The starting design is an 83-residue minibinder whose three helices lie against a helical target, a DUF465 domain-containing protein from Acidobacteriota.

Target sequence: MIVAMIDANHISERLASLRLEMSDLRVANARYWSRKEHTALDKQASALRQQRLIEIKLELADMSKRCA

Starting binder sequence: NEKEKDEEGALSEEDIDIIKEFVEKNLEKFDEKALKALIGILGLLYIDAKKAGFKRRAKRIKKLIKKLAKELIKKRKEKKKKQ

Predicted structure:
Amino acid sequence: MIVAMIDANHISERLASLRLEMSDLRVANARYWSRKEHTALDKQASALRQQRLIEIKLELADMSKRCA
Amino acid sequence: NEKEKDEEGALSEEDIDIIKEFVEKNLEKFDEKALKALIGILGLLYIDAKKAGFKRRAKRIKKLIKKLAKELIKKRKEKKKKQ
């Protein structure tokens, strides 16, 4: 049975995880943009990272609603 | 390419409303780990909003960062007081 996970420790760990993932995605994108040439696979990977950044925003919003 | 990044990476005004409510309703409940994480997340999003030219959004995010930072300082003082 999954209880709504609203305890302080779970929220703290989830937020810390999201922060680290955002940082890693931004670093990967910066490395991508620093290159002069991009393969089709590099372009697709960059697009997926951007989609993940959008999903992180949605997850933050969802967490906000659950904890309000 | 920066325009494409700006539109998809920046928080909307509606997203900021949701996060603001979350922060304000739970401010005293957040521990130091959560406060640090939120400040970090919002700091990255603040940079995105500034680069995109969304001055109002950046200002709103900055206010939230300041509020969280003040609470972090308060938490550290309370922790020392209890010890």

Every structure and binding outcome described here comes from computation, not from experiment.

Near the binder's N-terminus, Glu8 rests on target Ile54, and Glu8, Ala10 and Leu11 gather around target Lys57. In the second helix, Ile18, Ile19 and Phe22 follow the target from Leu60 to Cys67. Binder Asp31 hydrogen-bonds to target Ser12. The third helix then lays mostly nonpolar side chains along target Leu15, Ala16, Arg19 and Met22, and its Asp48 forms a salt bridge with target Arg26. Each candidate carries binder substitutions and is built on and compared with the current lead, initially this design.

Changing Leu11 to Ser is predicted to be harmful. In the loop after the first helix, leucine leans on target Lys57, whereas serine makes no lasting contact. It is probably too short and polar to cover the lysine's hydrocarbon stem.

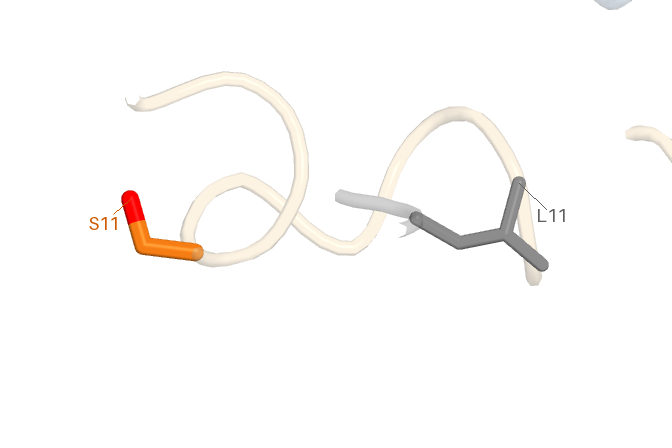
Leu11 to Ser, with the old binder overlaid on the new pose; close-ups show old side chains in gray, new ones in orange and target residues in blue, though none is near enough here. In every panel, a dashed line is a polar contact in that particular model; a bond that most other predictions lack is treated as absent in the text.

A candidate combining Glu8 to Val, Lys33 to Ser, Ala37 to Leu and Leu44 to Tyr is expected to hurt. The original residues touch both target stretches, with Ala37 on target Leu15 and Ala16, and Leu44 on target Met22 and Arg26. The candidate cannot be placed reliably, so contacts do not identify the cause.

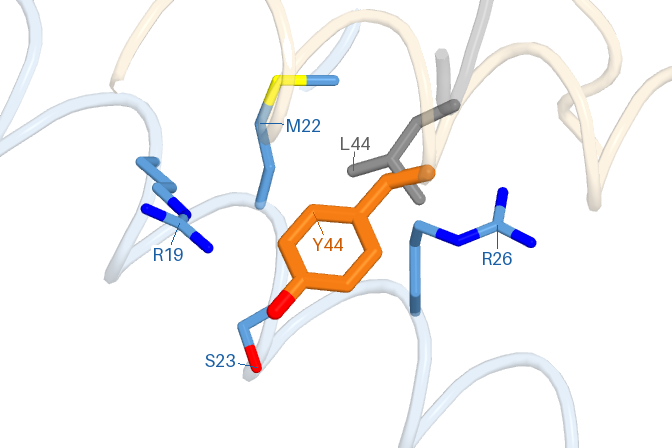
Leu44 to Tyr, with target Arg19, Met22, Ser23 and Arg26.

Phe22 to Tyr is predicted to diminish binding. The phenylalanine ring lies against target Ser64 and Cys67, and the added hydroxyl may be hard to accommodate there, although the new pose is too uncertain to confirm this.

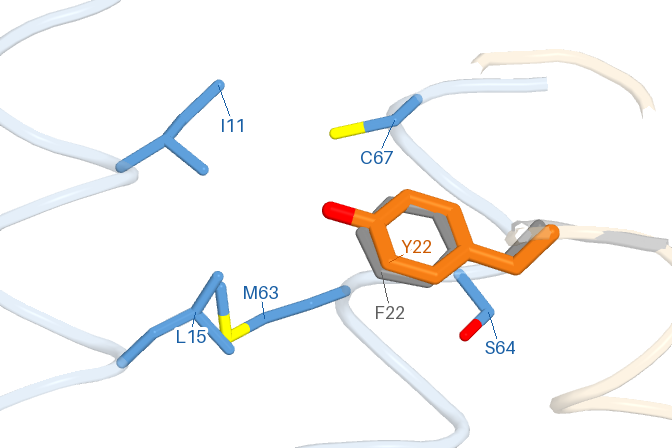
Phe22 to Tyr, with target Ile11, Leu15, Met63, Ser64 and Cys67.

In the third helix, Leu44 to Met is predicted to stabilize the complex. Methionine keeps leucine's contacts with target Met22 and Arg26 and also reaches target Arg19 and Ser23. Its flexible, unbranched chain plausibly follows the helical surface more closely. This candidate becomes the current lead.

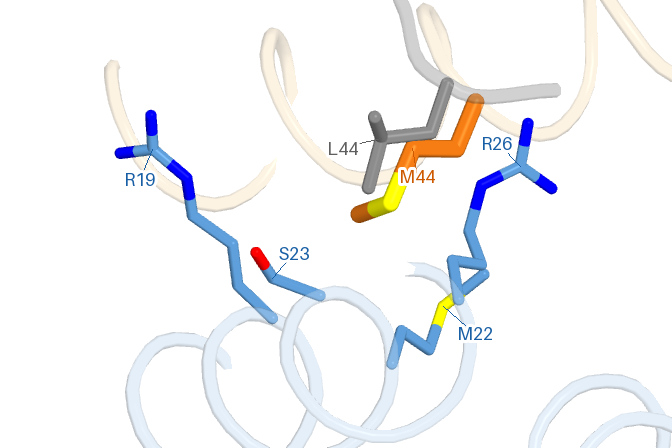
Leu44 to Met, with target Arg19, Met22, Ser23 and Arg26.

Glu2 to Gln is predicted to be harmless, with no clear benefit. Neither the acid nor the amide engages the target consistently from this end of the first helix, and the current lead is unchanged.

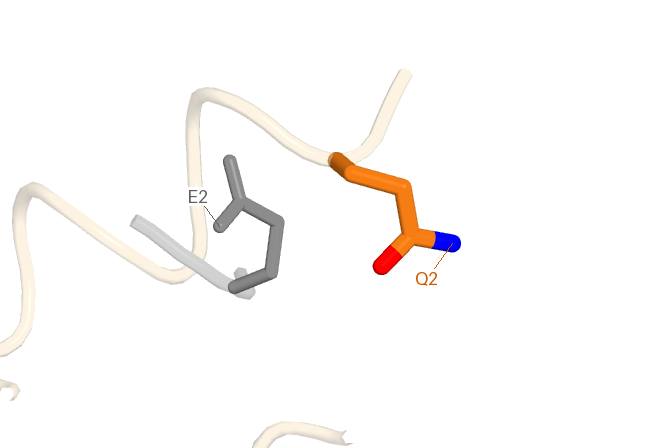
Glu2 to Gln, with the old binder overlaid on the new pose and no target residue close enough to draw.

The loop substitution Ala10 to Val is expected to help. In the current lead, alanine has no persistent target contact, while valine just grazes target Lys57. So light a touch explains little, though the branched side chain might also restrain the loop. Val10 is carried forward.

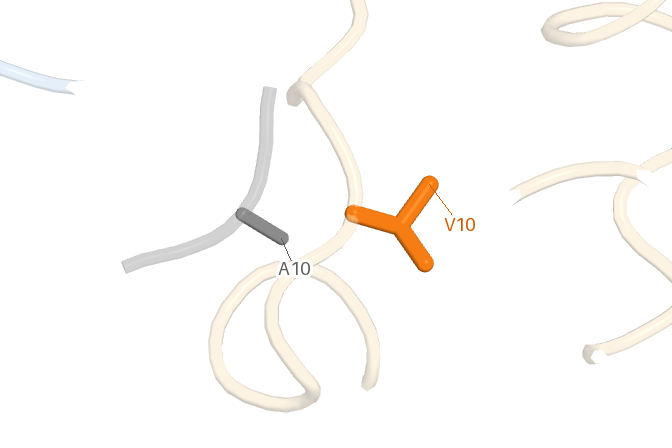
Ala10 to Val, with no target residue close enough to draw.

Together, Phe22 to Gln and Asp48 to Gln are predicted to destabilize the complex severely. They remove the ring beside target Ser64 and Cys67 and the charge paired with target Arg26, and no dependable pose emerges. Either loss could matter, but their effects cannot be separated.

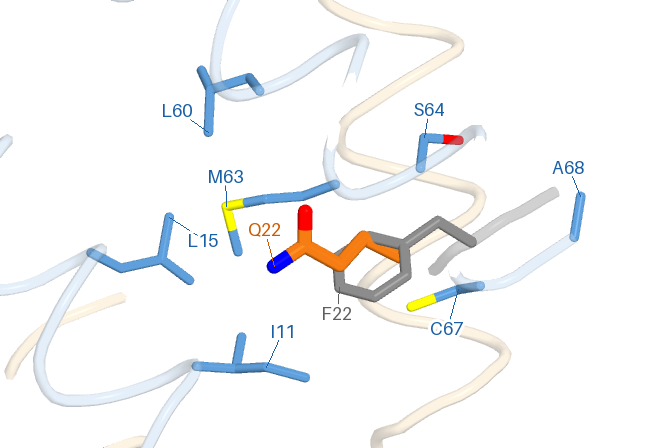
Phe22 to Gln, with target residues including Leu60, Ser64 and Cys67.

Gly40 to Tyr, in the third helix, is predicted to be very harmful. Glycine only brushes target Arg19, whereas tyrosine spreads over target Arg19, Met22 and Ser23, and binder Ala37 also gains contact with that arginine. However, binder Met44 loses target Ser23 and binder Leu45 loses target Met22. The bulky ring seems to win its contacts by disturbing its neighbors.

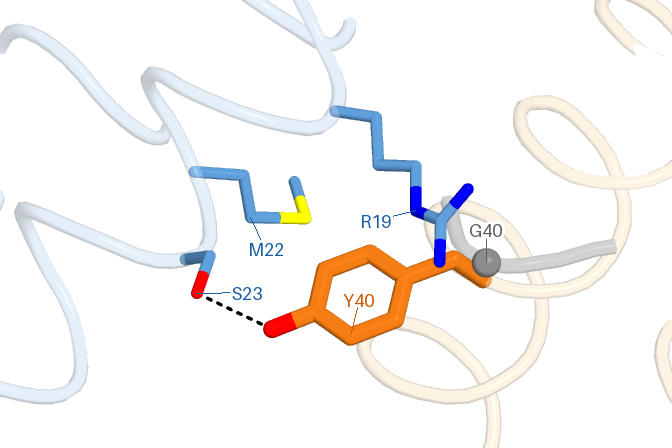
Gly40 to Tyr, with target Arg19, Met22 and Ser23.

Pairing Lys5 to Ala with Asp31 to Val is predicted to boost binding. Position 5, in the first helix, has no stable target contact before or after. In the loop preceding the third helix, Val31 trades a hydrogen bond to target Ser12 for a glancing touch, and binder Lys33 loses contact with target Ala16. These changes do not account for the gain. Both substitutions enter the current lead.

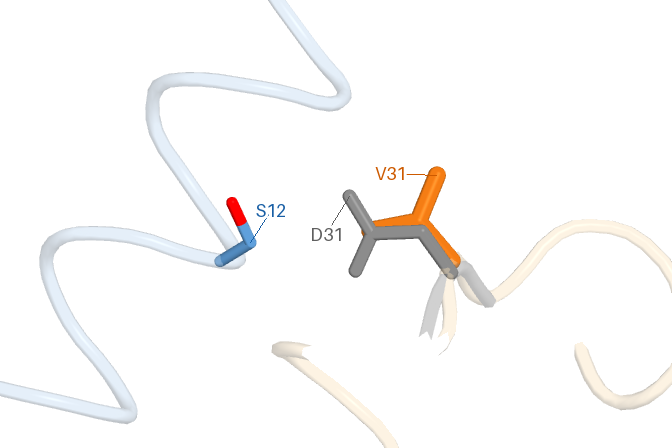
Asp31 to Val, with target Ser12.

The combination of Leu11 to Asp, Ile18 to Leu, Ala34 to Met and Ala37 to Ser is expected to hurt considerably. Asp11 loses target Lys57, as serine did, despite its complementary charge. Position 18 shifts from target Ser64 and Lys65 to target Ala61. Met34 extends beyond target Ser12 to Ile11 and Leu15, Ser37 stays on target Leu15, and binder Met44 picks up target Arg19. Lost loop packing or crowding along the third helix may be responsible, but no substitution is isolated.

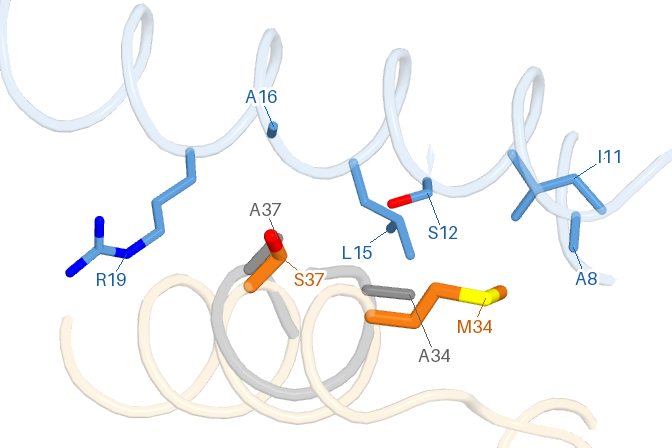
Ala34 to Met and Ala37 to Ser, with target residues including Ile11, Ser12, Leu15 and Ala16.

Ile41 to Lys is predicted to diminish binding sharply. From the middle of the third helix, isoleucine nestles against target Leu15 and Arg19. The candidate has no trustworthy pose, but a positive charge between a leucine and an arginine is likely to be unfavorable.

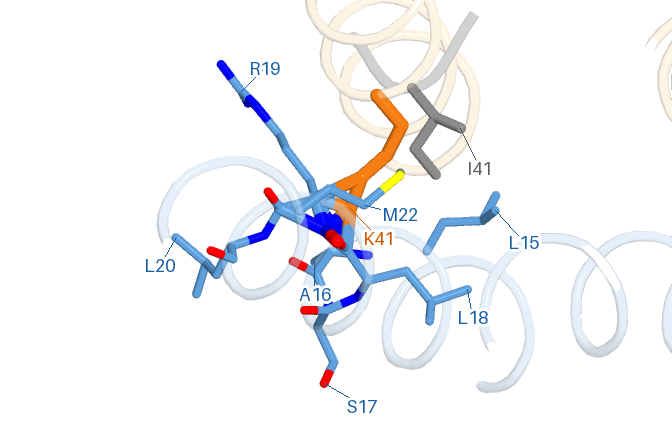
Ile41 to Lys, with target residues including Leu15, Leu18, Arg19 and Met22.

Early in the third helix, Ala34 to Val is predicted to destabilize the complex. Both residues contact target Ser12, but binder Ile41 now loses target Leu15, even as binder Phe22 gains target Ala68. The extra bulk may nudge the helix out of position.

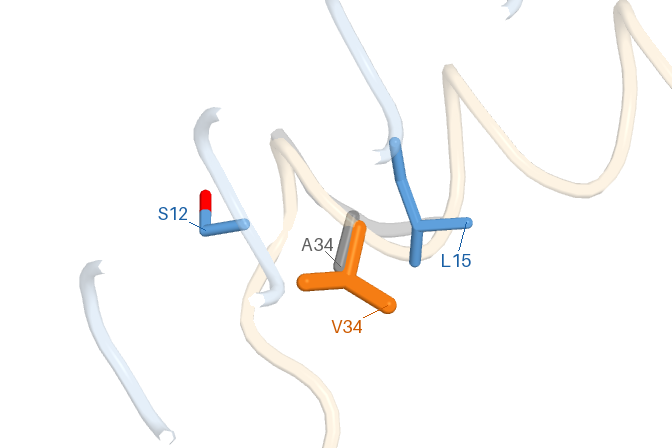
Ala34 to Val, with target Ser12 and Leu15.

One turn along, Leu38 to Thr is predicted to be highly harmful. Leucine sits against target Leu15, which the shorter, more polar threonine scarcely reaches. This suggests that hydrophobic cover of that residue is important.

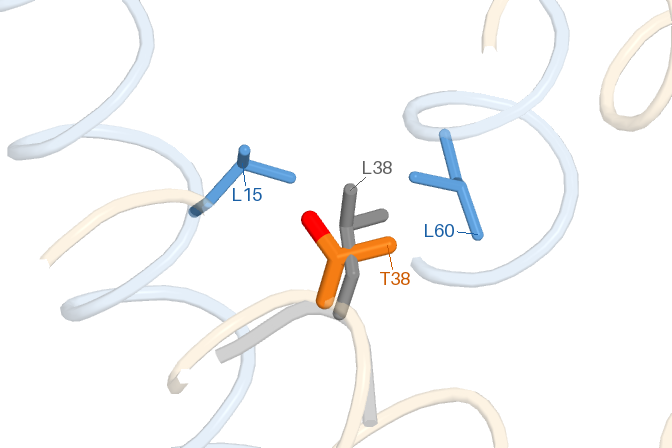
Leu38 to Thr, with target Leu15 and Leu60.

A candidate carrying Glu2 to Gln, Gly9 to Thr, Asp15 to Glu and Ile19 to Val is predicted to be helpful. Position 2, previously free, now meets target Trp33. At the end of the first helix, Thr9 settles on target Leu53, where glycine only skimmed target Ile54 and Lys57. In the second helix, the longer Glu15 keeps target Ala61 and adds a salt bridge to target Lys57, while Val19 retains target Leu60. Binder Glu8 and the Ala5 backbone gain hydrogen bonds to target Gln50, and binder Glu21 reaches target Ala68. Glu2 to Gln alone was neutral earlier, and the credit here belongs to the set, which passes into the current lead.

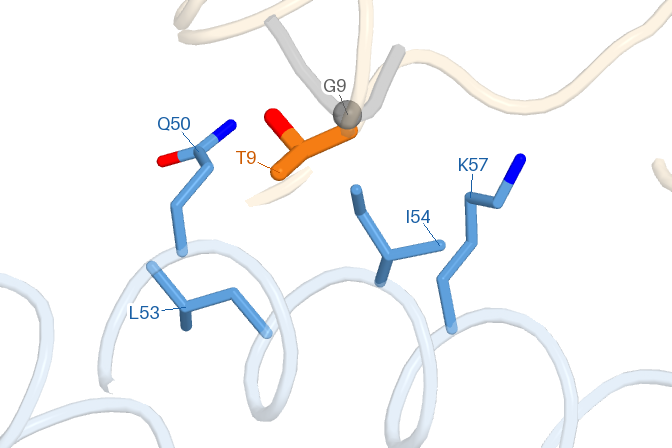
Gly9 to Thr, with target Gln50, Leu53, Ile54 and Lys57.

Made together, Glu8 to Leu, Thr9 to Tyr, Phe22 to Arg and Lys33 to Arg are expected to hurt greatly. The binder adopts a different pose. Leu8 gives up the hydrogen bond to target Gln50 and lies on target Leu53, Ile54 and Lys57. Tyr9 reaches past target Leu53 to Arg26 and Asn29. Arg22 replaces aromatic packing on target Ser64 with hydrogen bonding and touches target Cys67 and Ala68, while Arg33 loses lysine's faint contacts. The new interactions apparently fail to compensate for the old arrangement.

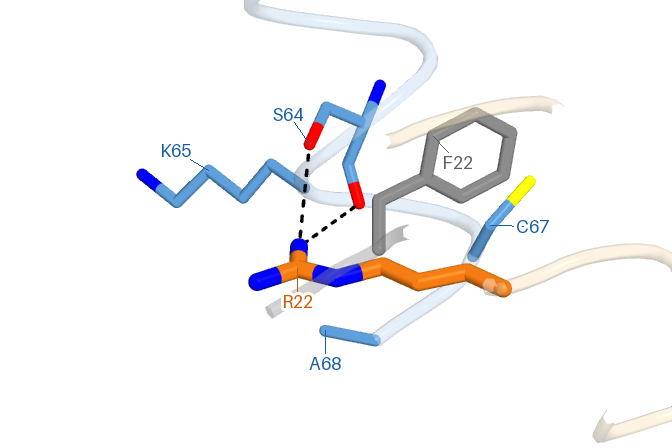
Phe22 to Arg, with target Ser64, Lys65, Cys67 and Ala68.

Leu11 to Pro, Phe22 to Met, Ala34 to Ile and Ala37 to Ser are jointly predicted to diminish binding steeply. The replaced residues contact target Lys57, Ser64, Cys67, Ser12, Leu15 and Ala16. No reliable pose is available to explain the result, although positions 11, 22 and 34 are each sensitive to other substitutions made singly.

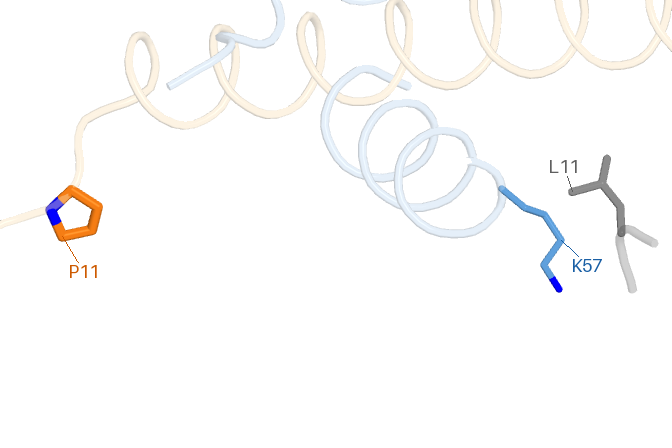
Leu11 to Pro, with the candidate overlaid on the earlier design's pose beside target Lys57.

The best design is therefore the lead containing Glu2 to Gln, Lys5 to Ala, Gly9 to Thr, Ala10 to Val, Asp15 to Glu, Ile19 to Val, Asp31 to Val and Leu44 to Met. It is predicted to bind far better than the starting design, and its interface is modelled with confidence.

Final binder sequence: NQKEADEETVLSEEEIDIVKEFVEKNLEKFVEKALKALIGILGMLYIDAKKAGFKRRAKRIKKLIKKLAKELIKKRKEKKKKQ

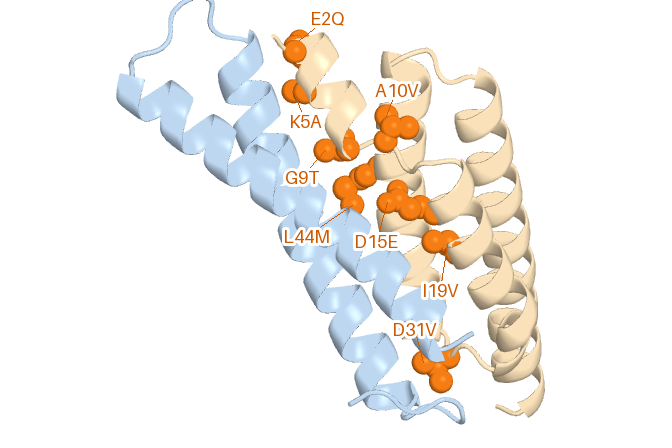
The whole final complex, with the target in pale blue, the binder in pale orange and side chains that differ from the start as orange spheres.

The predictions favor a closely fitting, largely nonpolar third helix. Binder Leu38 and Ile41 cover target Leu15, flexible Met44 spans the target from Arg19 to Arg26, and positions 34 and 40 stay small. Binder Ala37 and the Asp48 salt bridge to target Arg26 also persist, though neither is tested alone. Along the target's other stretch, the predictions favor binder Phe22 against target Ser64 and Cys67, and hydrophobic Val10 and Leu11 beside target Lys57. Binder Gln2, Thr9, Glu15 and Val19 are supported only as a group, as are Ala5 and Val31. The changes to avoid are polar or charged residues at binder positions 11, 38 and 41, replacement of Phe22 even by tyrosine, and added bulk at 34 or 40, where new contacts can come at the expense of existing ones.